Q: The target is a tail assembly protein. What site does this 69-residue minibinder face?

Target sequence: MKVTTIKIPELSKKAYPVLTSNRNIMRMNKYQLAIVNKEAEIEGSEDFSDSIELNLFAVESTLSFIRSILDLDEETYELLLDVDANRTQEIAQKLTSYLMGMTDEDIKKMEESRDEDPKDQTSGNESTI

Starting binder: SKEEEIERLKKLVEKLLEDPIVRPYKPIFDEMYERAKRLINNHPQLAGFLANRTAIRMPLLAWWIKKNN

The predicted pose of the binder on its target:
Amino acid sequence: MKVTTIKIPELSKKAYPVLTSNRNIMRMNKYQLAIVNKEAEIEGSEDFSDSIELNLFAVESTLSFIRSILDLDEETYELLLDVDANRTQEIAQKLTSYLMGMTDEDIKKMEESRDEDPKDQTSGNESTI
Amino acid sequence: SKEEEIERLKKLVEKLLEDPIVRPYKPIFDEMYERAKRLINNHPQLAGFLANRTAIRMPLLAWWIKKNN
Repeated sequence: MKVTTIKIPELSKKAYPVLTSNRNIMRMNKYQLAIVNKEAEIEGSEDFSDSIELNLFAVESTLSFIRSILDLDEETYELLLDVDANRTQEIAQKLTSYLMGMTDEDIKKMEESRDEDPKDQTSGNESTI
Repeated sequence: SKEEEIERLKKLVEKLLEDPIVRPYKPIFDEMYERAKRLINNHPQLAGFLANRTAIRMPLLAWWIKKNN
């Protein structure tokens, strides 16, 4: 079992272990599937209430996922509730990446590729993805 | 705006498909793009969230494709 750590200064100074266990992989897959299923439920709707429902579901699912992977106690989870929503999405993405087997190097390369300007066509196979 | 977010996703797909290992999987990326576009058009107040989520999922899929090829 591979052990990676993540630091989340908003919560504490400790490094949280991210265990690539079957249990955490199941948690990741259930989290991702739940969001996809909710998106599919509202895809054809233009109702604003469905937009609110998706946003609420996504926020709650993301926070619950982070708590479950990092084994946060109630006090620390309360701190997470006050963290910026974009930041919590970033944390959840990083946890997902680790659970899929990405190293920090893999993540860095993926993020650099995402940020490249497509109009700059001078780099053939040198993309870091 | 929703138009800006949709354009961002289109450019991201184009960038990811520059890799010849990823290029044969174009139909999957096109479907992800079109689904995100439909969701954004129907729920424009969530455009940022929907686009960001898709912008994360597409490179992750591309990484997985390259890892397994």

A: The site is mostly helical. One part runs from target Gln32 to Ala58 and includes an acidic loop; another, from Gln89 to Glu116, mixes methionines with polar and charged residues. All structures and binding effects here are computed, so however reasonable they seem, none is a measurement.

Q: What does p.Leu60Asn do to the binder?

A: Leu60, in helix 3, rests against target Met100 and Met110. The design ranks about the same, and the start remains the baseline. Asn60 keeps only Met100, but binder Trp63 now reaches Met110, which may compensate.

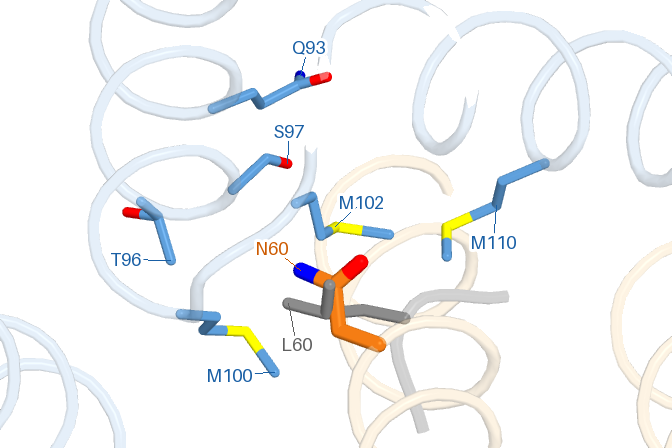
The p.Leu60Asn mutation, old side chain gray and new one orange, with target residues including Met100 and Met110 in blue. The close-ups each come from a single predicted structure, whose polar contacts are dashed; some don't hold up in repeat predictions, and the text doesn't count them.

Q: And p.Arg38Lys + p.Asn42Leu, in helix 2?

A: Arg38 forms a salt bridge with target Glu43, while Asn42 hydrogen-bonds to that residue's backbone and touches target Glu46. This pair ranks worse. Lys38 preserves the bridge, but Leu42 only grazes Glu46 and its side chain cannot hydrogen-bond. That loss is a likely cause, though neither mutation appears alone.

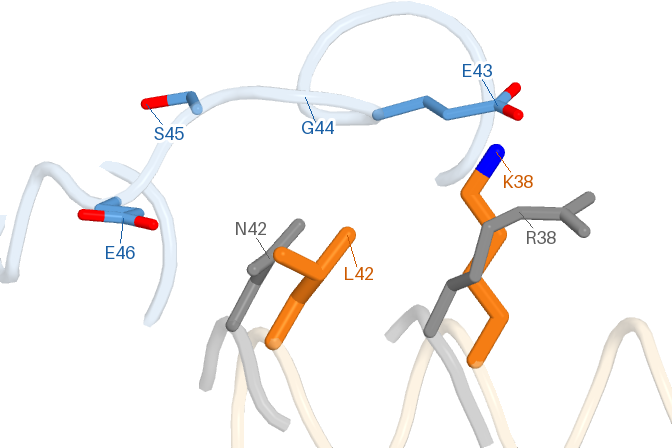
The p.Arg38Lys + p.Asn42Leu mutations beside target Glu43 and Glu46.

Q: How about p.Phe49Tyr?

A: Phe49, in helix 3, lies against target Leu54 and Ala58. With tyrosine the design ranks better and becomes the baseline. The ring keeps Ala58 and trades Leu54 for target Gln89. Its hydroxyl probably suits a spot where nonpolar surface meets a polar side chain.

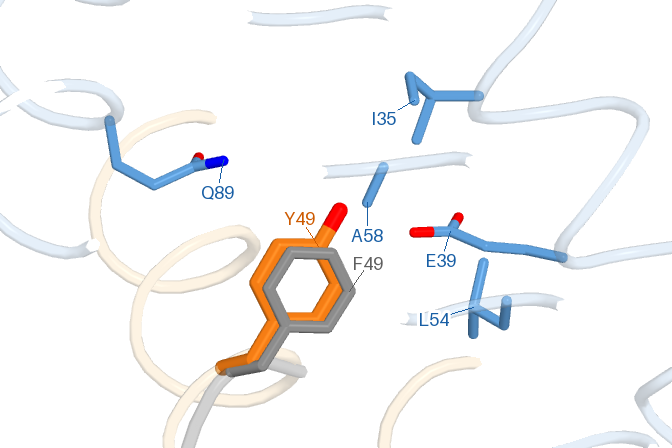
The p.Phe49Tyr mutation with target Leu54, Ala58 and Gln89.

Q: What happens with p.Gln45Glu + p.Arg53Gln?

A: Gln45, in the loop before helix 3, touches target Phe48 and hydrogen-bonds to Ser51. Arg53, in that helix, touches target Ile35 and pairs with Glu39. The ranking is essentially unchanged, so neither is kept. Glu45 makes the same contacts, and Gln53 hydrogen-bonds to target Gln89. Binder Arg57 takes over the Glu39 salt bridge, which may explain why Arg53 can be spared.

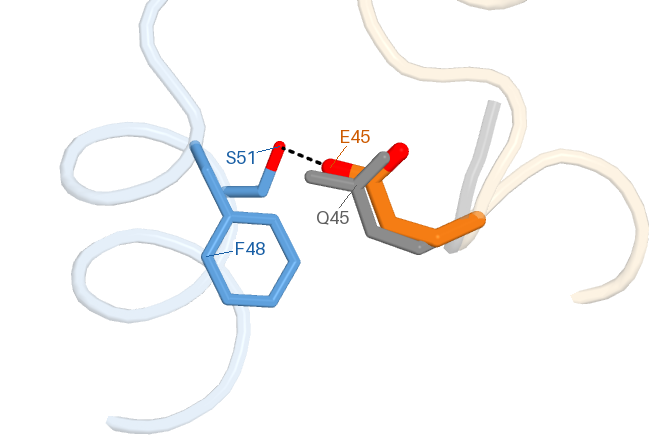
The p.Gln45Glu mutation near target Phe48 and Ser51.

Q: What about p.His43Leu, in the same loop?

A: Binder His43 hydrogen-bonds to target Ser51 and the backbones of Ile42 and Ser45, and touches Asp50. Leucine ranks worse than the baseline. It fits against target Ile42, Glu46 and Ser51 without any of those bonds, suggesting that nonpolar contact cannot replace them.

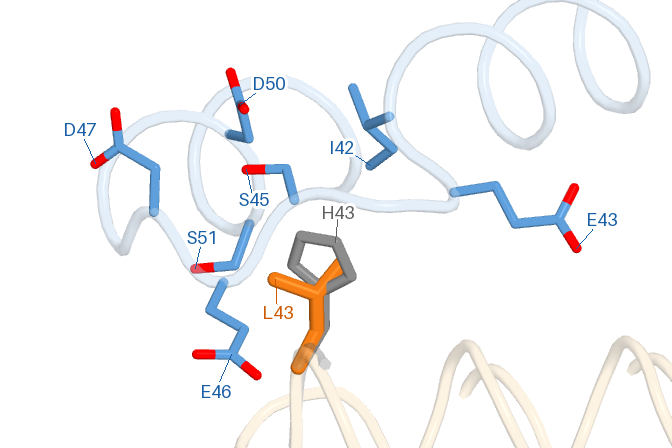
The p.His43Leu mutation among target Ile42, Ser45 and Ser51.

Q: How does p.Leu39Pro + p.Pro59Ile fare?

A: Leu39, in helix 2, leans on target Glu39 and Glu43; Pro59, in helix 3, meets target Met110 and Arg114. The design ranks far worse. No reliable binding arrangement is predicted, so there are no new contacts to read. Proline lacks a backbone amide hydrogen and may disrupt helix 2, but a contribution from Ile59 cannot be excluded.

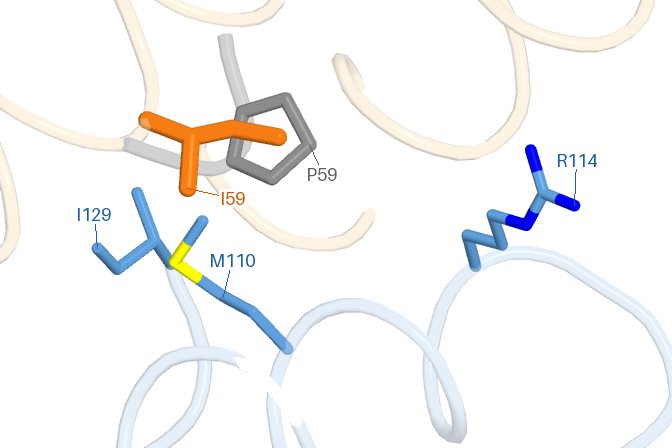
The p.Pro59Ile mutation with target Met110 and Arg114.

Q: And p.Asn42Lys?

A: Binder Asn42 holds the backbone of target Glu43 and touches Glu46. Lysine ranks worse, despite the acidic surroundings. It keeps both interactions, so its own contacts don't explain the result. Neighbouring contacts shift, with binder Leu39 leaving target Glu39, perhaps reflecting a poorer local fit.

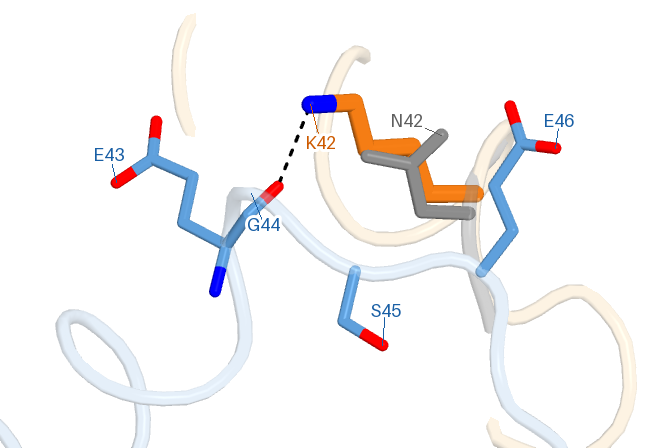
The p.Asn42Lys mutation beside target Glu43 through Glu46.

Q: What comes of p.Arg53Gln + p.Pro59Leu?

A: In the baseline, Arg53 contacts target Ile35 and Glu39, and Pro59 contacts target Met110 and Arg114. The combination ranks better, and both mutations carry forward. Leu59 keeps proline's partners, while Gln53 only brushes the target. Binder Arg57 again bridges to Glu39, and binder Asn52 hydrogen-bonds to Arg114. Leucine plausibly steadies helix 3, which would fit the lack of gain in the earlier Gln53 design, but no variant isolates it.

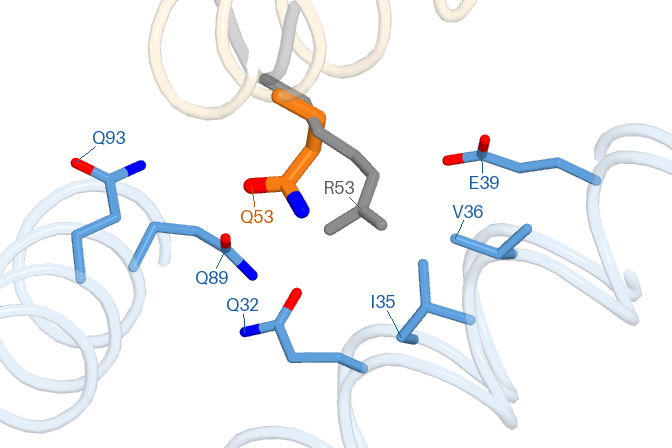
The p.Arg53Gln mutation with target Ile35, Glu39, Gln89 and Gln93.

Q: What about p.Arg38Gln + p.Leu39Arg?

A: Binder Arg38 pairs with target Glu43, and binder Leu39 sits against target Glu39 and Glu43. This design ranks far worse, and its placement on the target is uncertain. Glutamine cannot form the salt bridge, and arginine may fit poorly in leucine's space even with acids nearby. Either could be responsible.

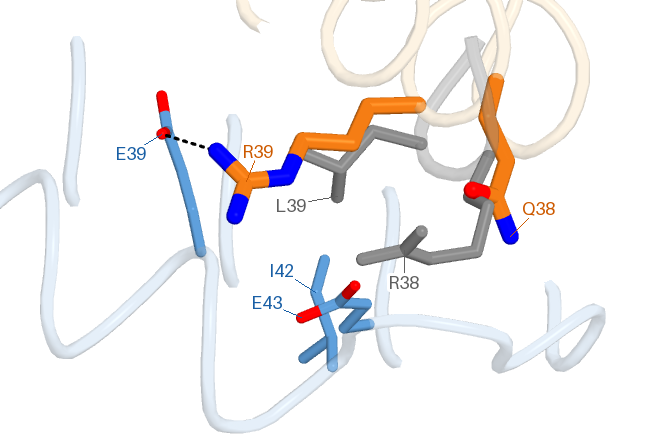
The p.Arg38Gln + p.Leu39Arg mutations near target Glu39, Ile42 and Glu43.

Q: And p.Arg35Pro + p.Arg57His?

A: Both arginines make salt bridges, Arg35 from helix 2 to target Glu43 and Arg57 from helix 3 to target Glu39. The replacement ranks far worse, with no dependable model of the complex. Removing positive charge opposite these acids and putting proline into a helix are both plausible costs.

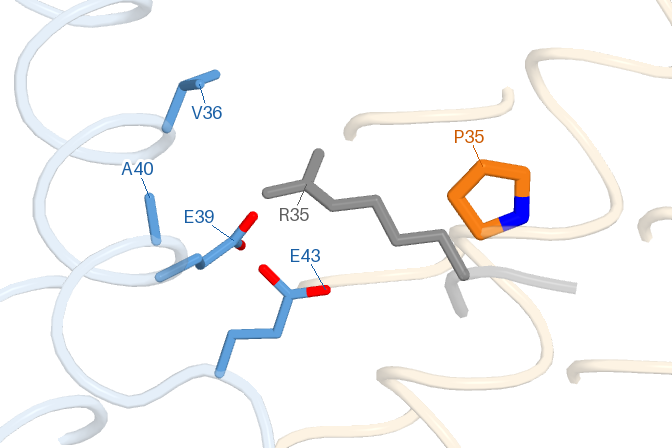
The p.Arg35Pro mutation with target Val36, Glu39 and Glu43.

Q: What does p.His43Phe do?

A: Binder His43 still bonds to target Ser51 and the Ile42 and Ser45 backbones. Phenylalanine ranks far worse. Its ring touches target Ile42, Ser45, Glu46, Asp50 and Ser51, but has no nitrogens for hydrogen bonding. As with leucine, polar groups on the target are probably left without partners.

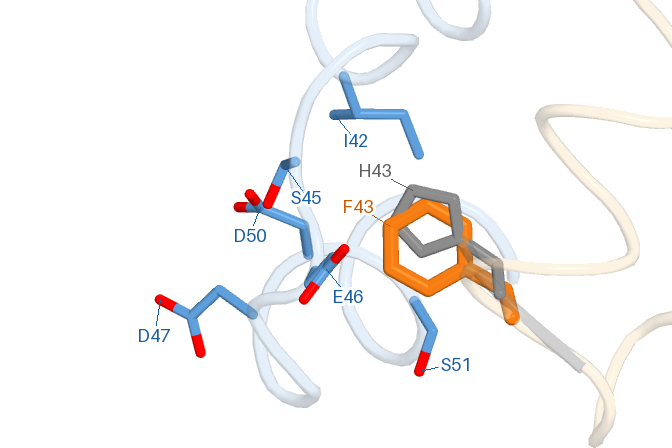
The p.His43Phe mutation among target Ile42, Ser45, Asp50 and Ser51.

Q: How about p.His43Asn + p.Tyr49Met?

A: Histidine makes those same bonds, and Tyr49 touches target Ala58 and Gln89. Against the baseline, this ranks far worse. Asn43 bonds only to Ser51, binder Asn42 loses its hold on target Glu43 and Glu46, and Met49 lies on target Leu54 and Ala58. Asparagine may be too short to span histidine's partners, although losing tyrosine could also matter.

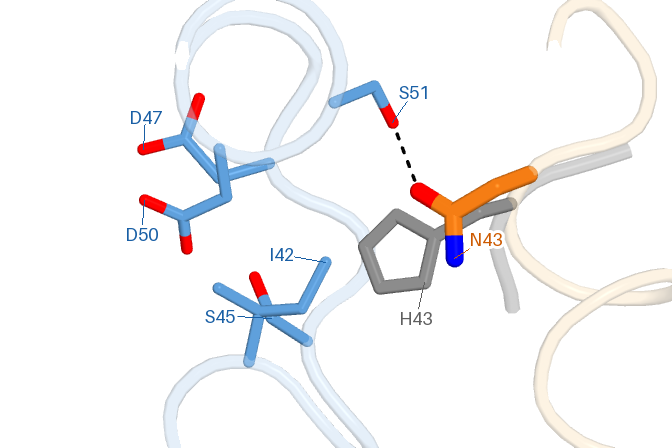
The p.His43Asn mutation with target Ile42, Ser45 and Ser51.

Q: What happens with p.Gln45Pro + p.Asn52Asp?

A: Gln45 contacts target Phe48 and Ser51, and Asn52, in helix 3, hydrogen-bonds to target Arg114. The design ranks about level, so the baseline stays. Pro45 loses Ser51 and scarcely reaches Phe48, while Asp52 forms a salt bridge with Arg114. A loss and a gain may cancel, or both may be minor.

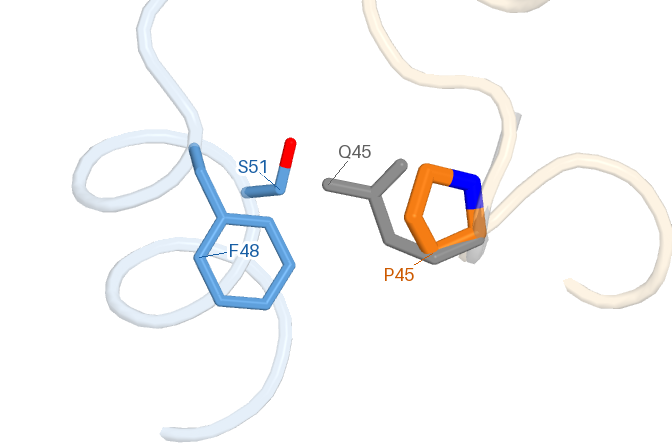
The p.Gln45Pro mutation beside target Phe48 and Ser51.

Q: And p.Ile56Phe + p.Leu60Lys?

A: In helix 3, Ile56 touches target Gln93, and Leu60 touches target Met100 and Met110. This pair ranks better and becomes the baseline. Phe56 spreads across target Gln93, Thr96 and Met110, while Lys60 lies along target Met100 and Met102, presumably using its hydrocarbon stretch. Binder Asn52 now bonds to Gln93 and, through its own backbone, to target Arg114. The larger ring may fill the surface better, but the gain belongs to the pair.

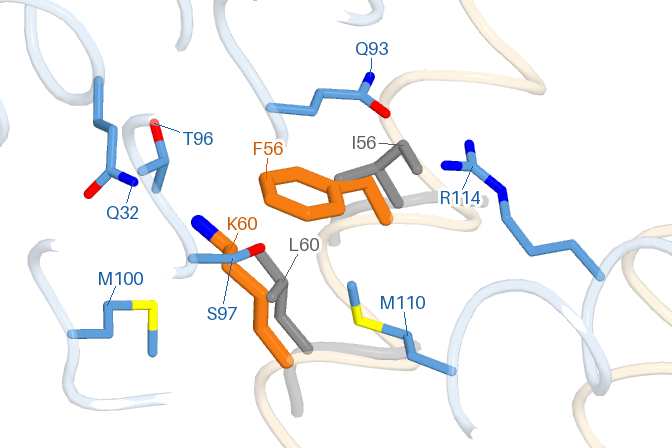
The p.Ile56Phe + p.Leu60Lys mutations with target Gln93, Thr96, Met100 and Met110.

Q: What about p.Lys60Val + p.Trp63Pro?

A: Lys60 meets target Met100 and Met102. Trp63, a turn further along, covers both plus target Gly101, and hydrogen-bonds to Asp106. The result ranks worse. Val60 keeps only Met100, and Pro63 makes no lasting contact. Since position 60 tolerates the small asparagine in an earlier design, the lost indole or a proline-distorted helix seems the likelier cause.

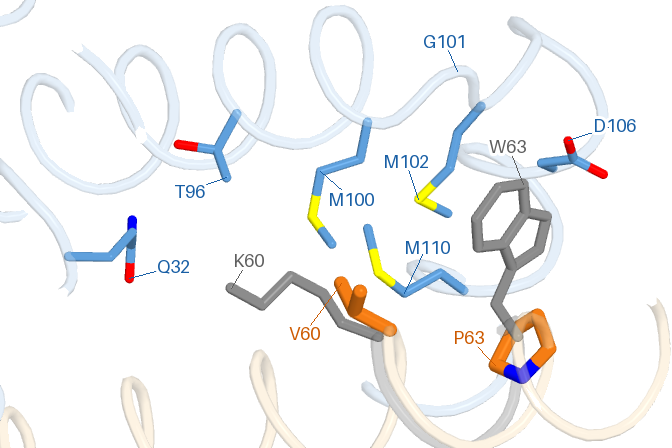
The p.Lys60Val + p.Trp63Pro mutations near target Met100, Met102 and Asp106.

Q: How does p.Asn42Tyr + p.Gln53Thr fare?

A: Asn42 bonds to the target's Glu43 backbone and touches Glu46, while Gln53 now bonds to target Gln93. The design ranks worse. Tyr42 lies along target Glu43 through Glu46 without the backbone bond, and Thr53 switches to target Gln89. Binder Asn52 also loses its bond to target Arg114. The lost bonds may outweigh the added surface, though the mutations cannot be separated.

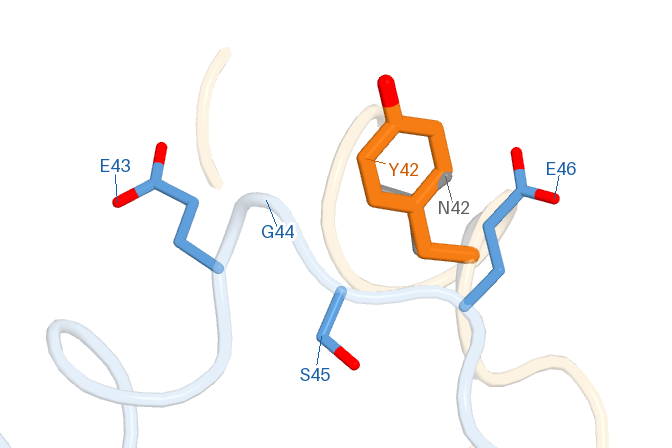
The p.Asn42Tyr mutation beside target Glu43, Gly44, Ser45 and Glu46.

Q: Which design is best overall?

A: The one carrying p.Phe49Tyr + p.Arg53Gln + p.Ile56Phe + p.Pro59Leu + p.Leu60Lys, all in helix 3. It ranks far better than the start, and its interface is predicted with confidence.

Final binder: SKEEEIERLKKLVEKLLEDPIVRPYKPIFDEMYERAKRLINNHPQLAGYLANQTAFRMLKLAWWIKKNN

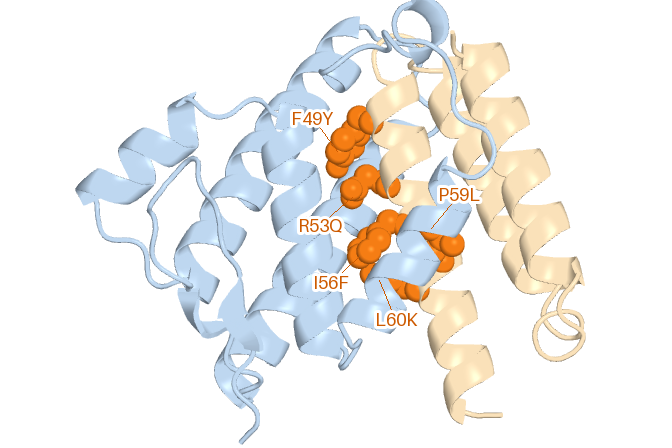
The final complex, with the target pale blue, the binder pale orange and side chains that differ from the start as orange spheres.

Q: So what does this target want from a binder?

A: At the acidic loop, the predictions favor well-placed hydrogen bonds from binder His43 and Asn42. Beside target Glu39 and Glu43, they favor keeping binder Leu39 and the positive charges of Arg35, Arg38 and Arg57, although that evidence comes from paired mutations.

Along helix 3, they favor Tyr49 at the polar edge, then Phe56, Leu59 and Trp63 against the methionine-rich surface. Binder positions 45, 52, 53 and 60 appear more accommodating, with Gln53 and Lys60 in the best design.

They argue against proline within the binder's helices, nonpolar replacements at its positions 42 and 43, and assuming that a new positive charge helps merely because acids are close. Touching more of the target is not enough when hydrogen bonds to its backbone are the price.